Engineer: The target is a thioesterase domain-containing protein from Lachnospiraceae.

Target sequence: MQQTMEQEIKKQMEMLYPNSPDHLYNKMQVEFYSCNYEKKSLTFRFPIQRWELNHMSTIHGGIIAAAIDTTCGAIVRNVSGSKSIPTINLNINYLSPGLPGDALLVTATADRAGRKVCNVHAVCRSEKNDKIIATATANFMILD

Starting minibinder sequence: SLTYSEALAALTDAQRAELKAEIQRLVEAGELDADGLERAKIRFLRENPGVSDAVVERIIRRFR

Co-folded model of the target and the binder:
């Protein structure tokens, strides 16, 4: 089941992420990192890039939000089987800066997959030092 | 180092479609893994000699 979950997530990335250089997923350089079948969790990796930095030379909170939303959406698609899963809300606590030369490891966990709504939480960590950069909760609508 | 967007921009539309088709064949065969990706890279580079290894490697790294 673990290897099947991994292949399904990668299949969804191939099918759904646009092939154009200009699309958000490609500009953010999203990569599959790991998943856990028993926990219903998924980790994506996002390198921290110069164009993503705010005036303090740390990754912009809006980019962290995009990385979290992307990773949450991917686990929601996996657990629900739906490709039509718009974000209802996303609540983020920004706890530590993301620095140049590092990467975001975003782990999203599906806490409840109902018929119409999936509730998730996420933790965004520094790849270099494992510090928690952000935590989040979110709800996604499941449209068949 | 080479970004994912730069790697895609280094390919023509036809080459992007060709590489996408190679990866889709791996998906359909249940072979989207390190060995399958390496075979797809080697085949694609053989058929597209003007494309660098680094470009293809950056694109397939998404699926490690």
């Amino acid at each position: 089941m673990q290897q099947t979950m991994e292949q399904e997530i990668k299949k969804q990335m191939e099918m759904l992420y646009p092939n154009s250089p200009d699309h958000l997923y490609n500009k953010m350089q999203v990569e599959f990192y790991s998943c856990n079948y028993e926990k219903k969790s998924l980790t994506f990796r996002f390198p921290i890039q110069r164009w993503e930095l705010n005036h303090m030379s740390t990754i912009h909170g809006g980019i962290i939000a995009a990385a979290i939303d992307t990773t949450c959406g991917a686990i929601v698609r996996n657990v629900s089987g739906s490709k039509s899963i718009p974000t209802i809300n996303l609540n983020i606590n920004y706890l530590s800066p993301g620095l140049p030369g590092d990467a975001l490891l975003v782990t999203a966990t599906a806490d409840r997959a109902g018929r119409k709504v999936c509730n998730v939480h996420a933790v965004c960590r520094s790849e270099k030092n494992d510090k928690i950069i952000a935590t989040a909760t979110a709800n996604f609508m499941i449209l068949d | 180092s080479l970004t994912y967007s730069e790697a895609l921009a280094a390919l023509t539309d036809a080459q992007r479609a060709e590489l996408k088709a190679e990866i889709q064949r791996l998906v359909e065969a249940g072979e989207l893994d390190a060995d399958g990706l390496e075979r797809a890279k080697i085949r694609f580079l053989r058929e597209n000699p003007g494309v660098s290894d680094a470009v293809v490697e950056r694109i397939i790294r998404r699926f490690r």

Analyst: All structures and binding outcomes here are predictions, with no experimental measurements behind them.

Engineer: What happens with Arg16 to Pro and Arg61 to Met in the binder?

Analyst: This mutant is predicted to bind far more weakly than the starting design, which remains the incumbent. Arg16 rests against target Pro21, and Arg61 forms a salt bridge with target Glu31. The mutant has no reliable bound structure. Proline may disturb the binder's second helix and methionine cannot pair charges, so either could be responsible.

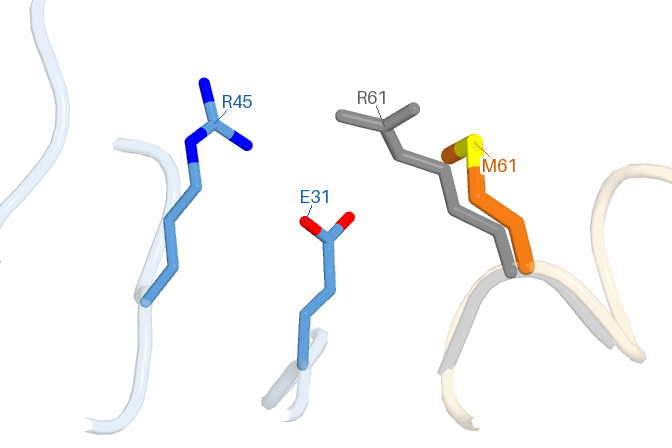
Binder Arg61 to Met near target Glu31 and Arg45, with the old side chain gray, the new one orange and target residues blue. These views use one predicted model apiece and draw its polar contacts as dashes; the text follows the consensus of the predictions, so the two can differ.

Engineer: How about Tyr4 to Gln with Arg16 to Leu?

Analyst: Predicted binding is greatly reduced. Tyr4, in the binder's first helix, lies against target Asn26 and Gln29 and hydrogen-bonds to the latter through its backbone. The mutant cannot be placed with confidence. Losing the aromatic surface may matter, as may the altered contact with target Pro21.

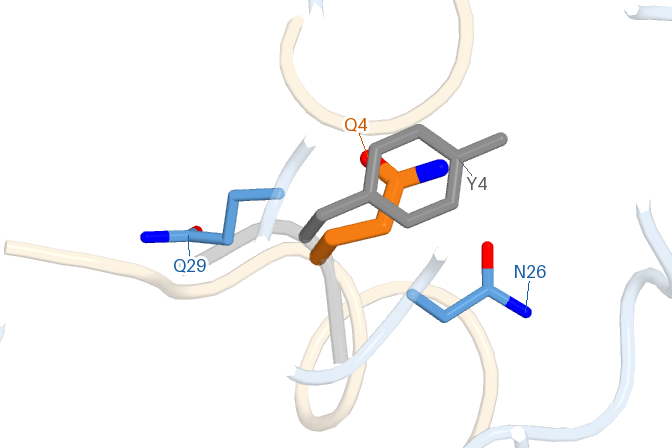
Binder Tyr4 to Gln, shown with target Asn26 and Gln29.

Engineer: And Leu8 to Gln together with Arg61 to Lys?

Analyst: The pair is predicted to be severely damaging. Binder Leu8, also in the first helix, sits against target Pro21 and Asn26, where a polar amide may fit poorly. Lysine keeps the charge that pairs with target Glu31 but has less reach. With the new contacts uncertain, neither explanation is established.

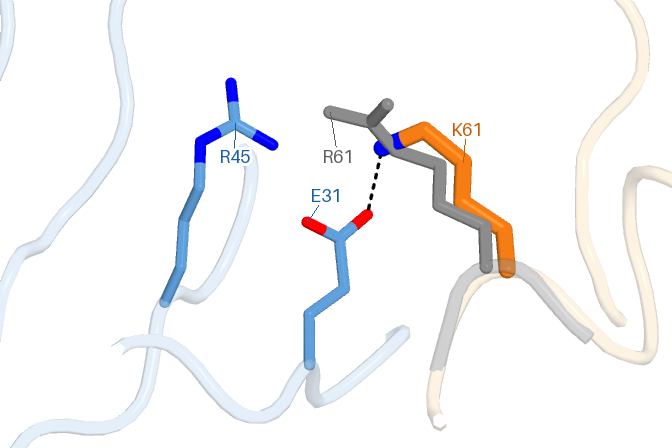
Binder Arg61 to Lys beside target Glu31 and Arg45.

Engineer: What do Leu8 to Thr and Lys20 to Ile do?

Analyst: They sharply reduce predicted binding. Lys20, in the binder's second helix, forms a salt bridge with target Glu14 and hydrogen-bonds to its backbone. An isoleucine side chain can do neither, while threonine offers less nonpolar surface to target Pro21. No dependable complex emerges, and both losses could contribute.

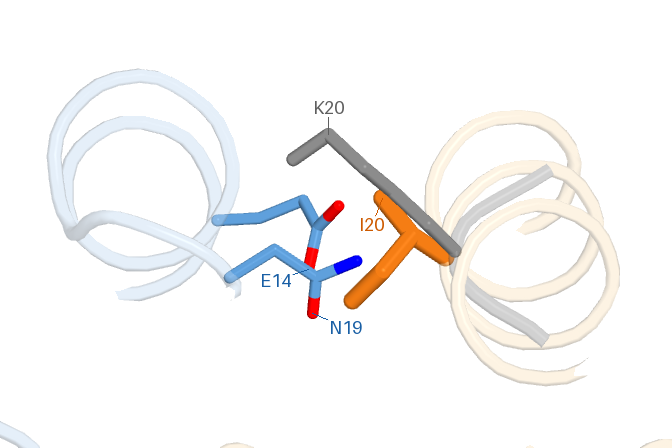
Binder Lys20 to Ile, overlaid on the incumbent's pose, with target Glu14 and Asn19.

Engineer: What about Tyr4 to Trp and Phe63 to Tyr?

Analyst: This mutant is predicted to bind more weakly. Trp4 keeps the contacts tyrosine makes. In the binder's fourth helix, Tyr63 adds a hydrogen bond to target Glu14 but stops packing against target Lys10, although its backbone bond there survives. Binder Arg58 also loses its hydrogen bond to target Gln29. The added bond apparently does not offset the losses, but neither mutation can be singled out.

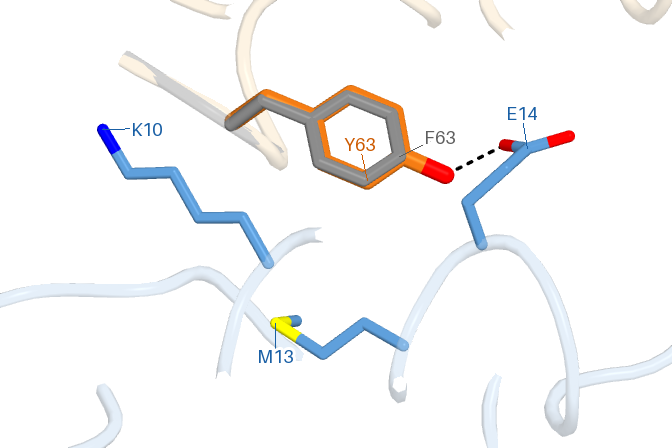
Binder Phe63 to Tyr among target Lys10, Met13 and Glu14.

Engineer: How does Arg62 to Ile fare alone?

Analyst: It is predicted to be highly damaging. From the fourth helix, binder Arg62 lies against target Met13 and hydrogen-bonds to target Asn26 and the backbones of Tyr25 and Val30. Its own backbone also bonds to that of target Phe32. Isoleucine's short side chain donates no hydrogen bonds, which probably explains why the mutant finds no convincing placement.

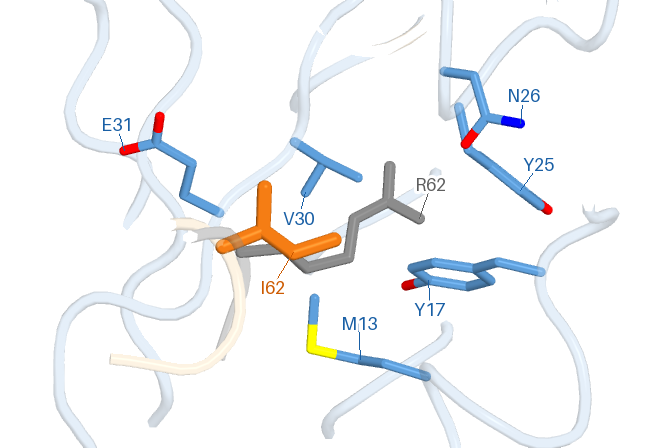
Binder Arg62 to Ile, overlaid on the incumbent's pose, with target Met13, Tyr25, Asn26 and Val30.

Engineer: What comes of Lys20 to Arg plus Gln24 to Arg?

Analyst: Predicted binding is improved, and this mutant becomes the incumbent. Arg20 gives up lysine's salt bridge to target Glu14 but keeps the backbone bond, rests against that residue, and adds hydrogen bonds to target Asn19 and the Tyr17 backbone. One helical turn along, binder Arg24 forms a salt bridge with Glu14, where glutamine only packs. Binder Phe63 also trades packing against target Lys10 for Met13. The long arginines seem to share the work of pairing charge and bonding to backbone, though their separate contributions are unknown.

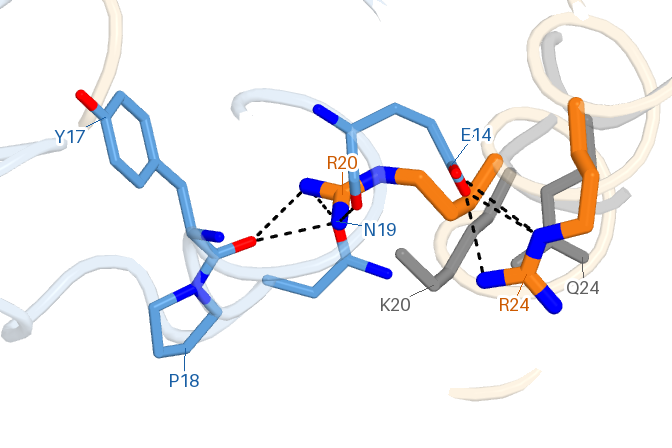
Binder Lys20 to Arg and Gln24 to Arg, with target Glu14, Tyr17, Pro18 and Asn19.

Engineer: With those carried forward, what about Val27 to Gln and Leu32 to Asn?

Analyst: The mutant is predicted to bind much more weakly. Binder Val27 touches target Lys11, while Leu32, in a binder loop, lies against target Lys10 and makes a backbone hydrogen bond to target Gln7. The new arrangement is uncertain, but lysines have long hydrocarbon stems, which may suit nonpolar neighbors better than amides.

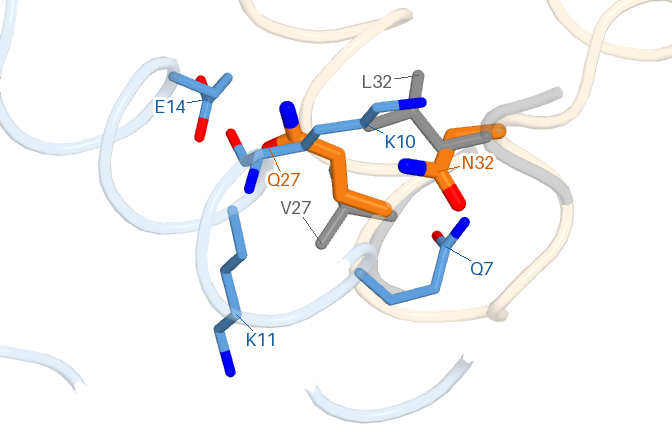
Binder Val27 to Gln and Leu32 to Asn, overlaid on the incumbent's pose, with target Gln7, Lys10, Lys11 and Glu14.

Engineer: And Ile23 to Trp combined with Arg62 to Ala?

Analyst: Predicted binding is drastically reduced, with no trustworthy bound structure. Alanine removes the side chain that bonds to target Tyr25, Asn26 and Val30, which may be enough. Tryptophan could also crowd the spot where binder Ile23 meets target Glu14, but this pair cannot show that.

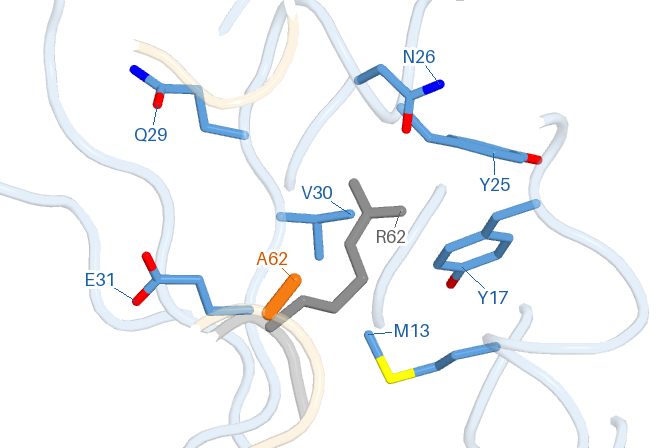
Binder Arg62 to Ala, superimposed on the incumbent's pose, with target Met13, Tyr25, Asn26 and Val30.

Engineer: What does Arg62 to His do?

Analyst: It is predicted to be severely damaging, and the mutant's placement is unresolved. Histidine can hydrogen-bond, but it is shorter than arginine and mostly neutral. It probably cannot span the target's Tyr25 and Val30 backbones, suggesting that polarity alone is insufficient here.

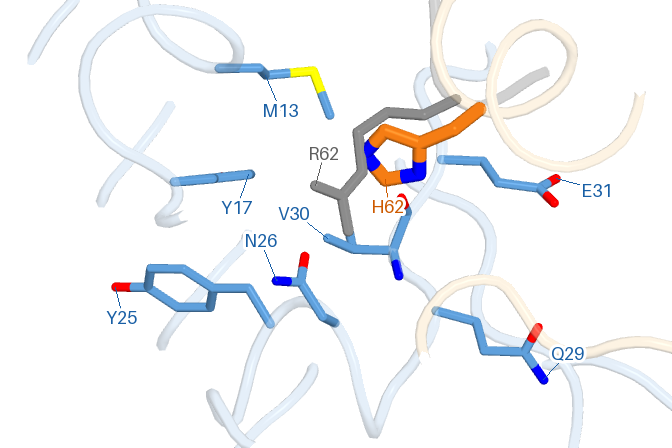
Binder Arg62 to His, set on the incumbent's pose, among target Met13, Tyr25, Asn26 and Val30.

Engineer: How about Leu32 to Arg with Arg58 to Lys?

Analyst: This mutant is predicted to bind far more weakly, and its contacts cannot be read reliably. Arginine would put a positive charge where leucine meets target Lys10. In the binder's fourth helix, Arg58 both hydrogen-bonds to target Gln29 and pairs with target Glu31, an arrangement that lysine's smaller tip may not reproduce.

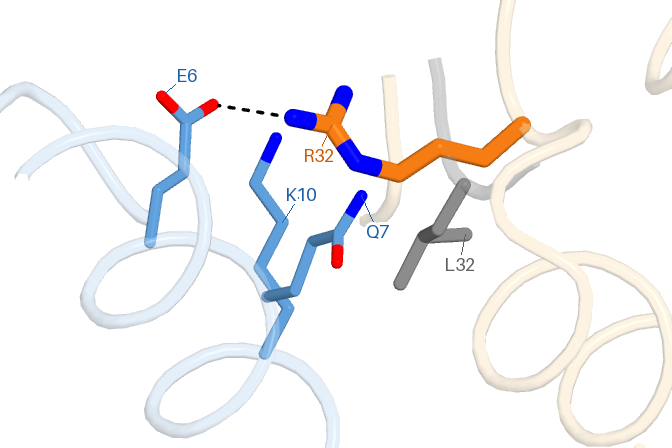
Binder Leu32 to Arg near target Glu6, Gln7 and Lys10.

Engineer: And Arg58 to His by itself?

Analyst: Predicted binding is greatly reduced. Histidine only grazes target Gln29, and both the hydrogen bond there and the salt bridge to target Glu31 disappear. Binder Arg61 also stops packing against Glu31 and is no longer near the like-charged target Arg45. Arginine's length and charge at position 58 appear to help secure this stretch of helix.

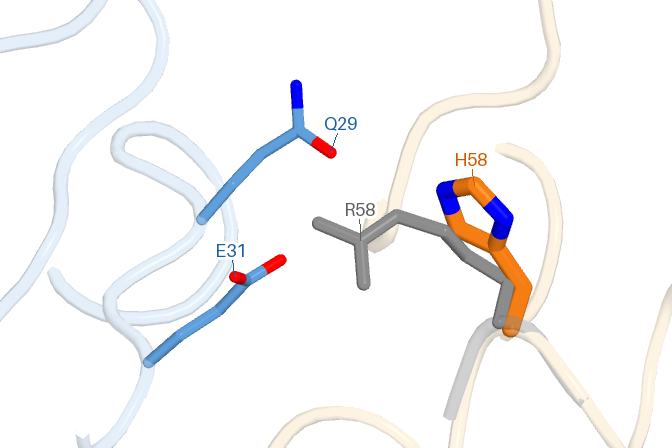
Binder Arg58 to His beside target Gln29 and Glu31.

Engineer: What happens with Tyr4 to Trp and Arg20 to Lys?

Analyst: Together they are predicted to be highly damaging, leaving no credible complex. Lysine may forfeit arginine's bonds to target Tyr17 and Asn19, and tryptophan may fit less well against target Asn26 and Gln29. Yet binder Trp4 and Lys20 coexist in the earlier Tyr63 mutant, which keeps a defined interface, so the contacts do not fully explain a drop this large.

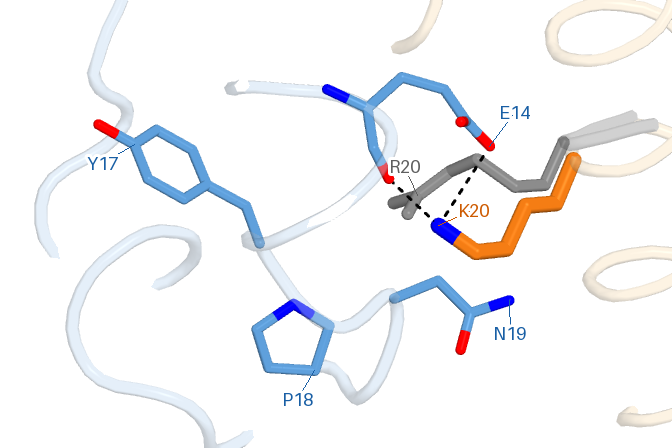
Binder Arg20 to Lys with target Glu14, Tyr17, Pro18 and Asn19.

Engineer: What about Ser5 to Arg and Arg62 to Gln?

Analyst: The mutant is predicted to bind much more weakly. Binder Ser5 hydrogen-bonds to the backbones of target Pro21 and Asn26, a close approach that may leave little room for arginine. Glutamine lacks the reach and charge of binder Arg62. No clear binding mode emerges, and since other replacements of Arg62 do as badly alone, the cost of changing Ser5 is unknown.

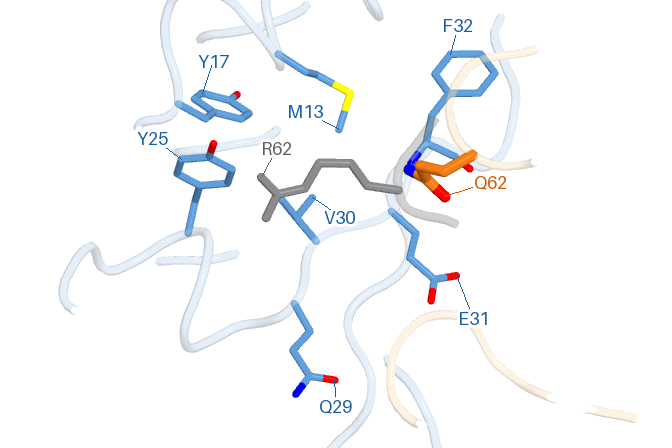
Binder Arg62 to Gln among target Met13, Tyr25, Val30 and Phe32.

Engineer: How does Arg16 to Ser turn out?

Analyst: Predicted binding is reduced. In the incumbent, Arg16 lies along target Asn19 and Pro21 and bonds to Asn19 through its backbone, whereas serine just brushes Asn19. Binder Arg20 swaps packing for a salt bridge at target Glu14, but that apparently does not make up for the lost cover over the target's loop.

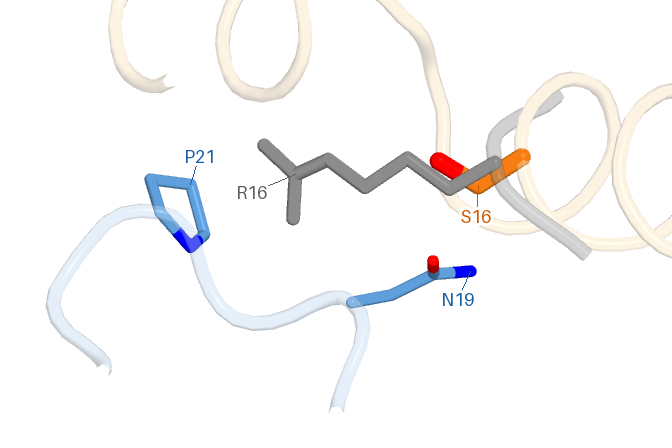
Binder Arg16 to Ser near target Asn19 and Pro21.

Engineer: And Tyr4 to Arg?

Analyst: This mutant is predicted to bind more tightly and becomes the incumbent. Arg4 retains the packing against target Asn26 and Gln29 and the backbone bond to Gln29, while adding a hydrogen bond to Asn26. Its long stem plausibly stands in for the ring while its tip supplies a donor.

Contacts also shift elsewhere, so the gain may not be wholly local. Binder Arg24 now touches target Met15 and bonds to the Glu14 backbone, and binder Arg20 exchanges packing against Glu14 for a salt bridge. Binder Arg16 and Arg20 both lose their hydrogen bonds to target Asn19.

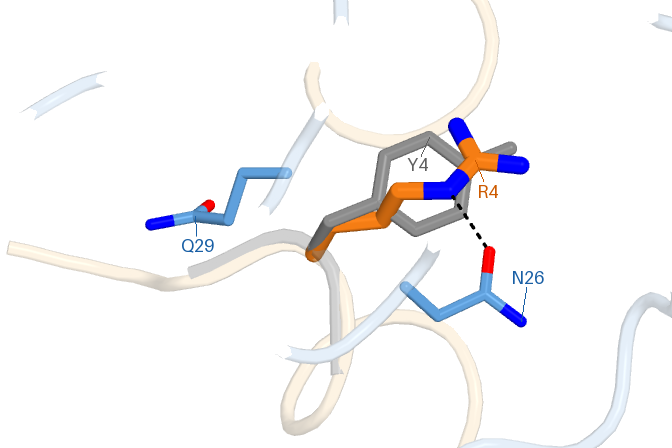
Binder Tyr4 to Arg beside target Asn26 and Gln29.

Engineer: Keeping Arg4, what do Leu2 to Met and Val27 to Ile do?

Analyst: They are predicted to be tolerated, with binding about unchanged, so the incumbent stays. Binder position 2 lies in a loop and makes no persistent target contact as either residue. Ile27 meets target Lys11 and Glu14 just as valine does, so its extra carbon seems to add little.

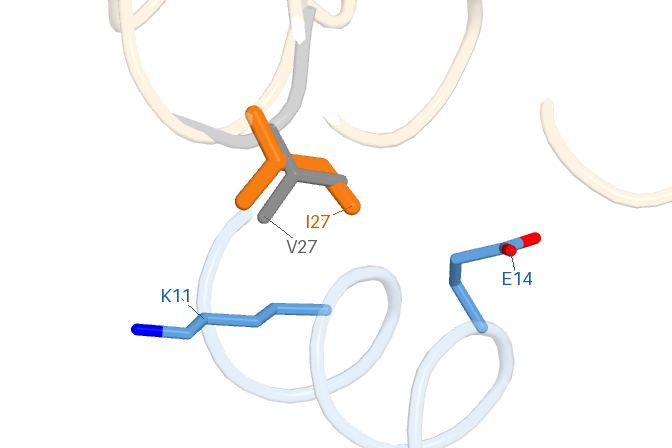
Binder Val27 to Ile with target Lys11 and Glu14.

Engineer: What about Arg20 to Glu?

Analyst: That is predicted to be severely damaging. Arg20 pairs with target Glu14, bonds to the backbones of target Glu14 and Tyr17, and rests against Asn19. The mutant has no well-defined placement, probably because glutamate repels Glu14 and cannot donate hydrogen bonds to backbone carbonyls.

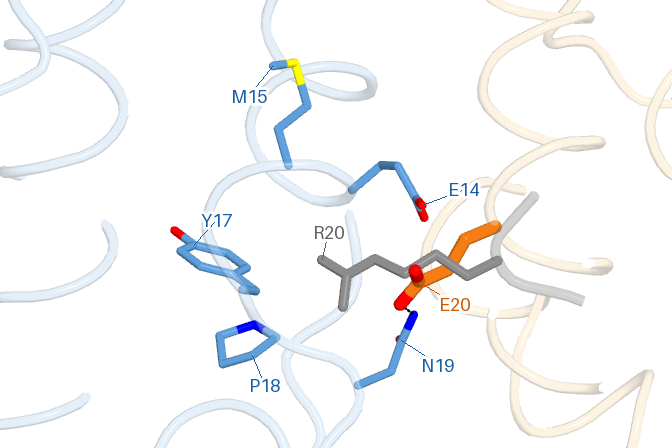
Binder Arg20 to Glu among target Glu14, Met15, Tyr17, Pro18 and Asn19.

Engineer: Which design comes out best overall?

Analyst: The incumbent carrying Tyr4 to Arg, Lys20 to Arg and Gln24 to Arg. It is predicted to bind far more tightly than the starting design, with a confidently modelled interface.

Final sequence: SLTRSEALAALTDAQRAELRAEIRRLVEAGELDADGLERAKIRFLRENPGVSDAVVERIIRRFR

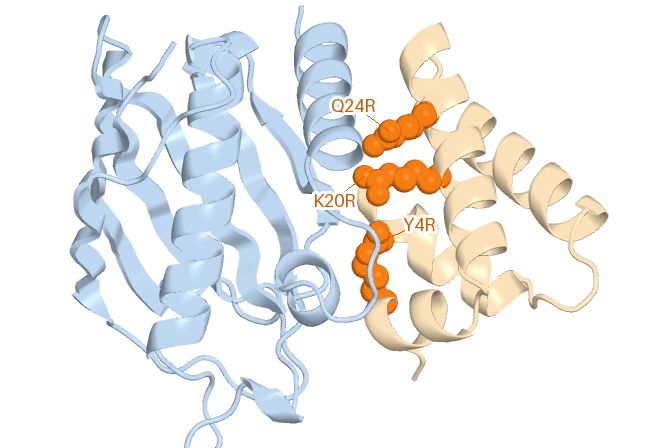
The whole final complex, with the target pale blue, the binder pale orange, and binder Arg4, Arg20 and Arg24 as orange spheres.

Engineer: What does this target want from a binder?

Analyst: The predictions favor long hydrogen-bond donors that reach its backbone and acidic side chains. Binder Arg62 is the clearest case, engaging target Tyr25, Asn26 and Val30. Binder Arg20 and Arg24 together suit target Glu14 and the adjoining loop, Arg4 suits target Asn26 and Gln29, and Arg16 covers target Pro21. Near target Glu31, they favor keeping binder Arg61 and Arg58, although Arg61 is never changed alone and Arg58 is not among the final design's steady contacts.

Nonpolar side chains at binder positions 8, 23, 27, 32 and 63, and a small polar one at 5, also look worth keeping, though that evidence comes only from paired mutations. The predictions argue against shortening binder Arg16, Arg58 or Arg62, and against a negative charge at position 20, facing target Glu14.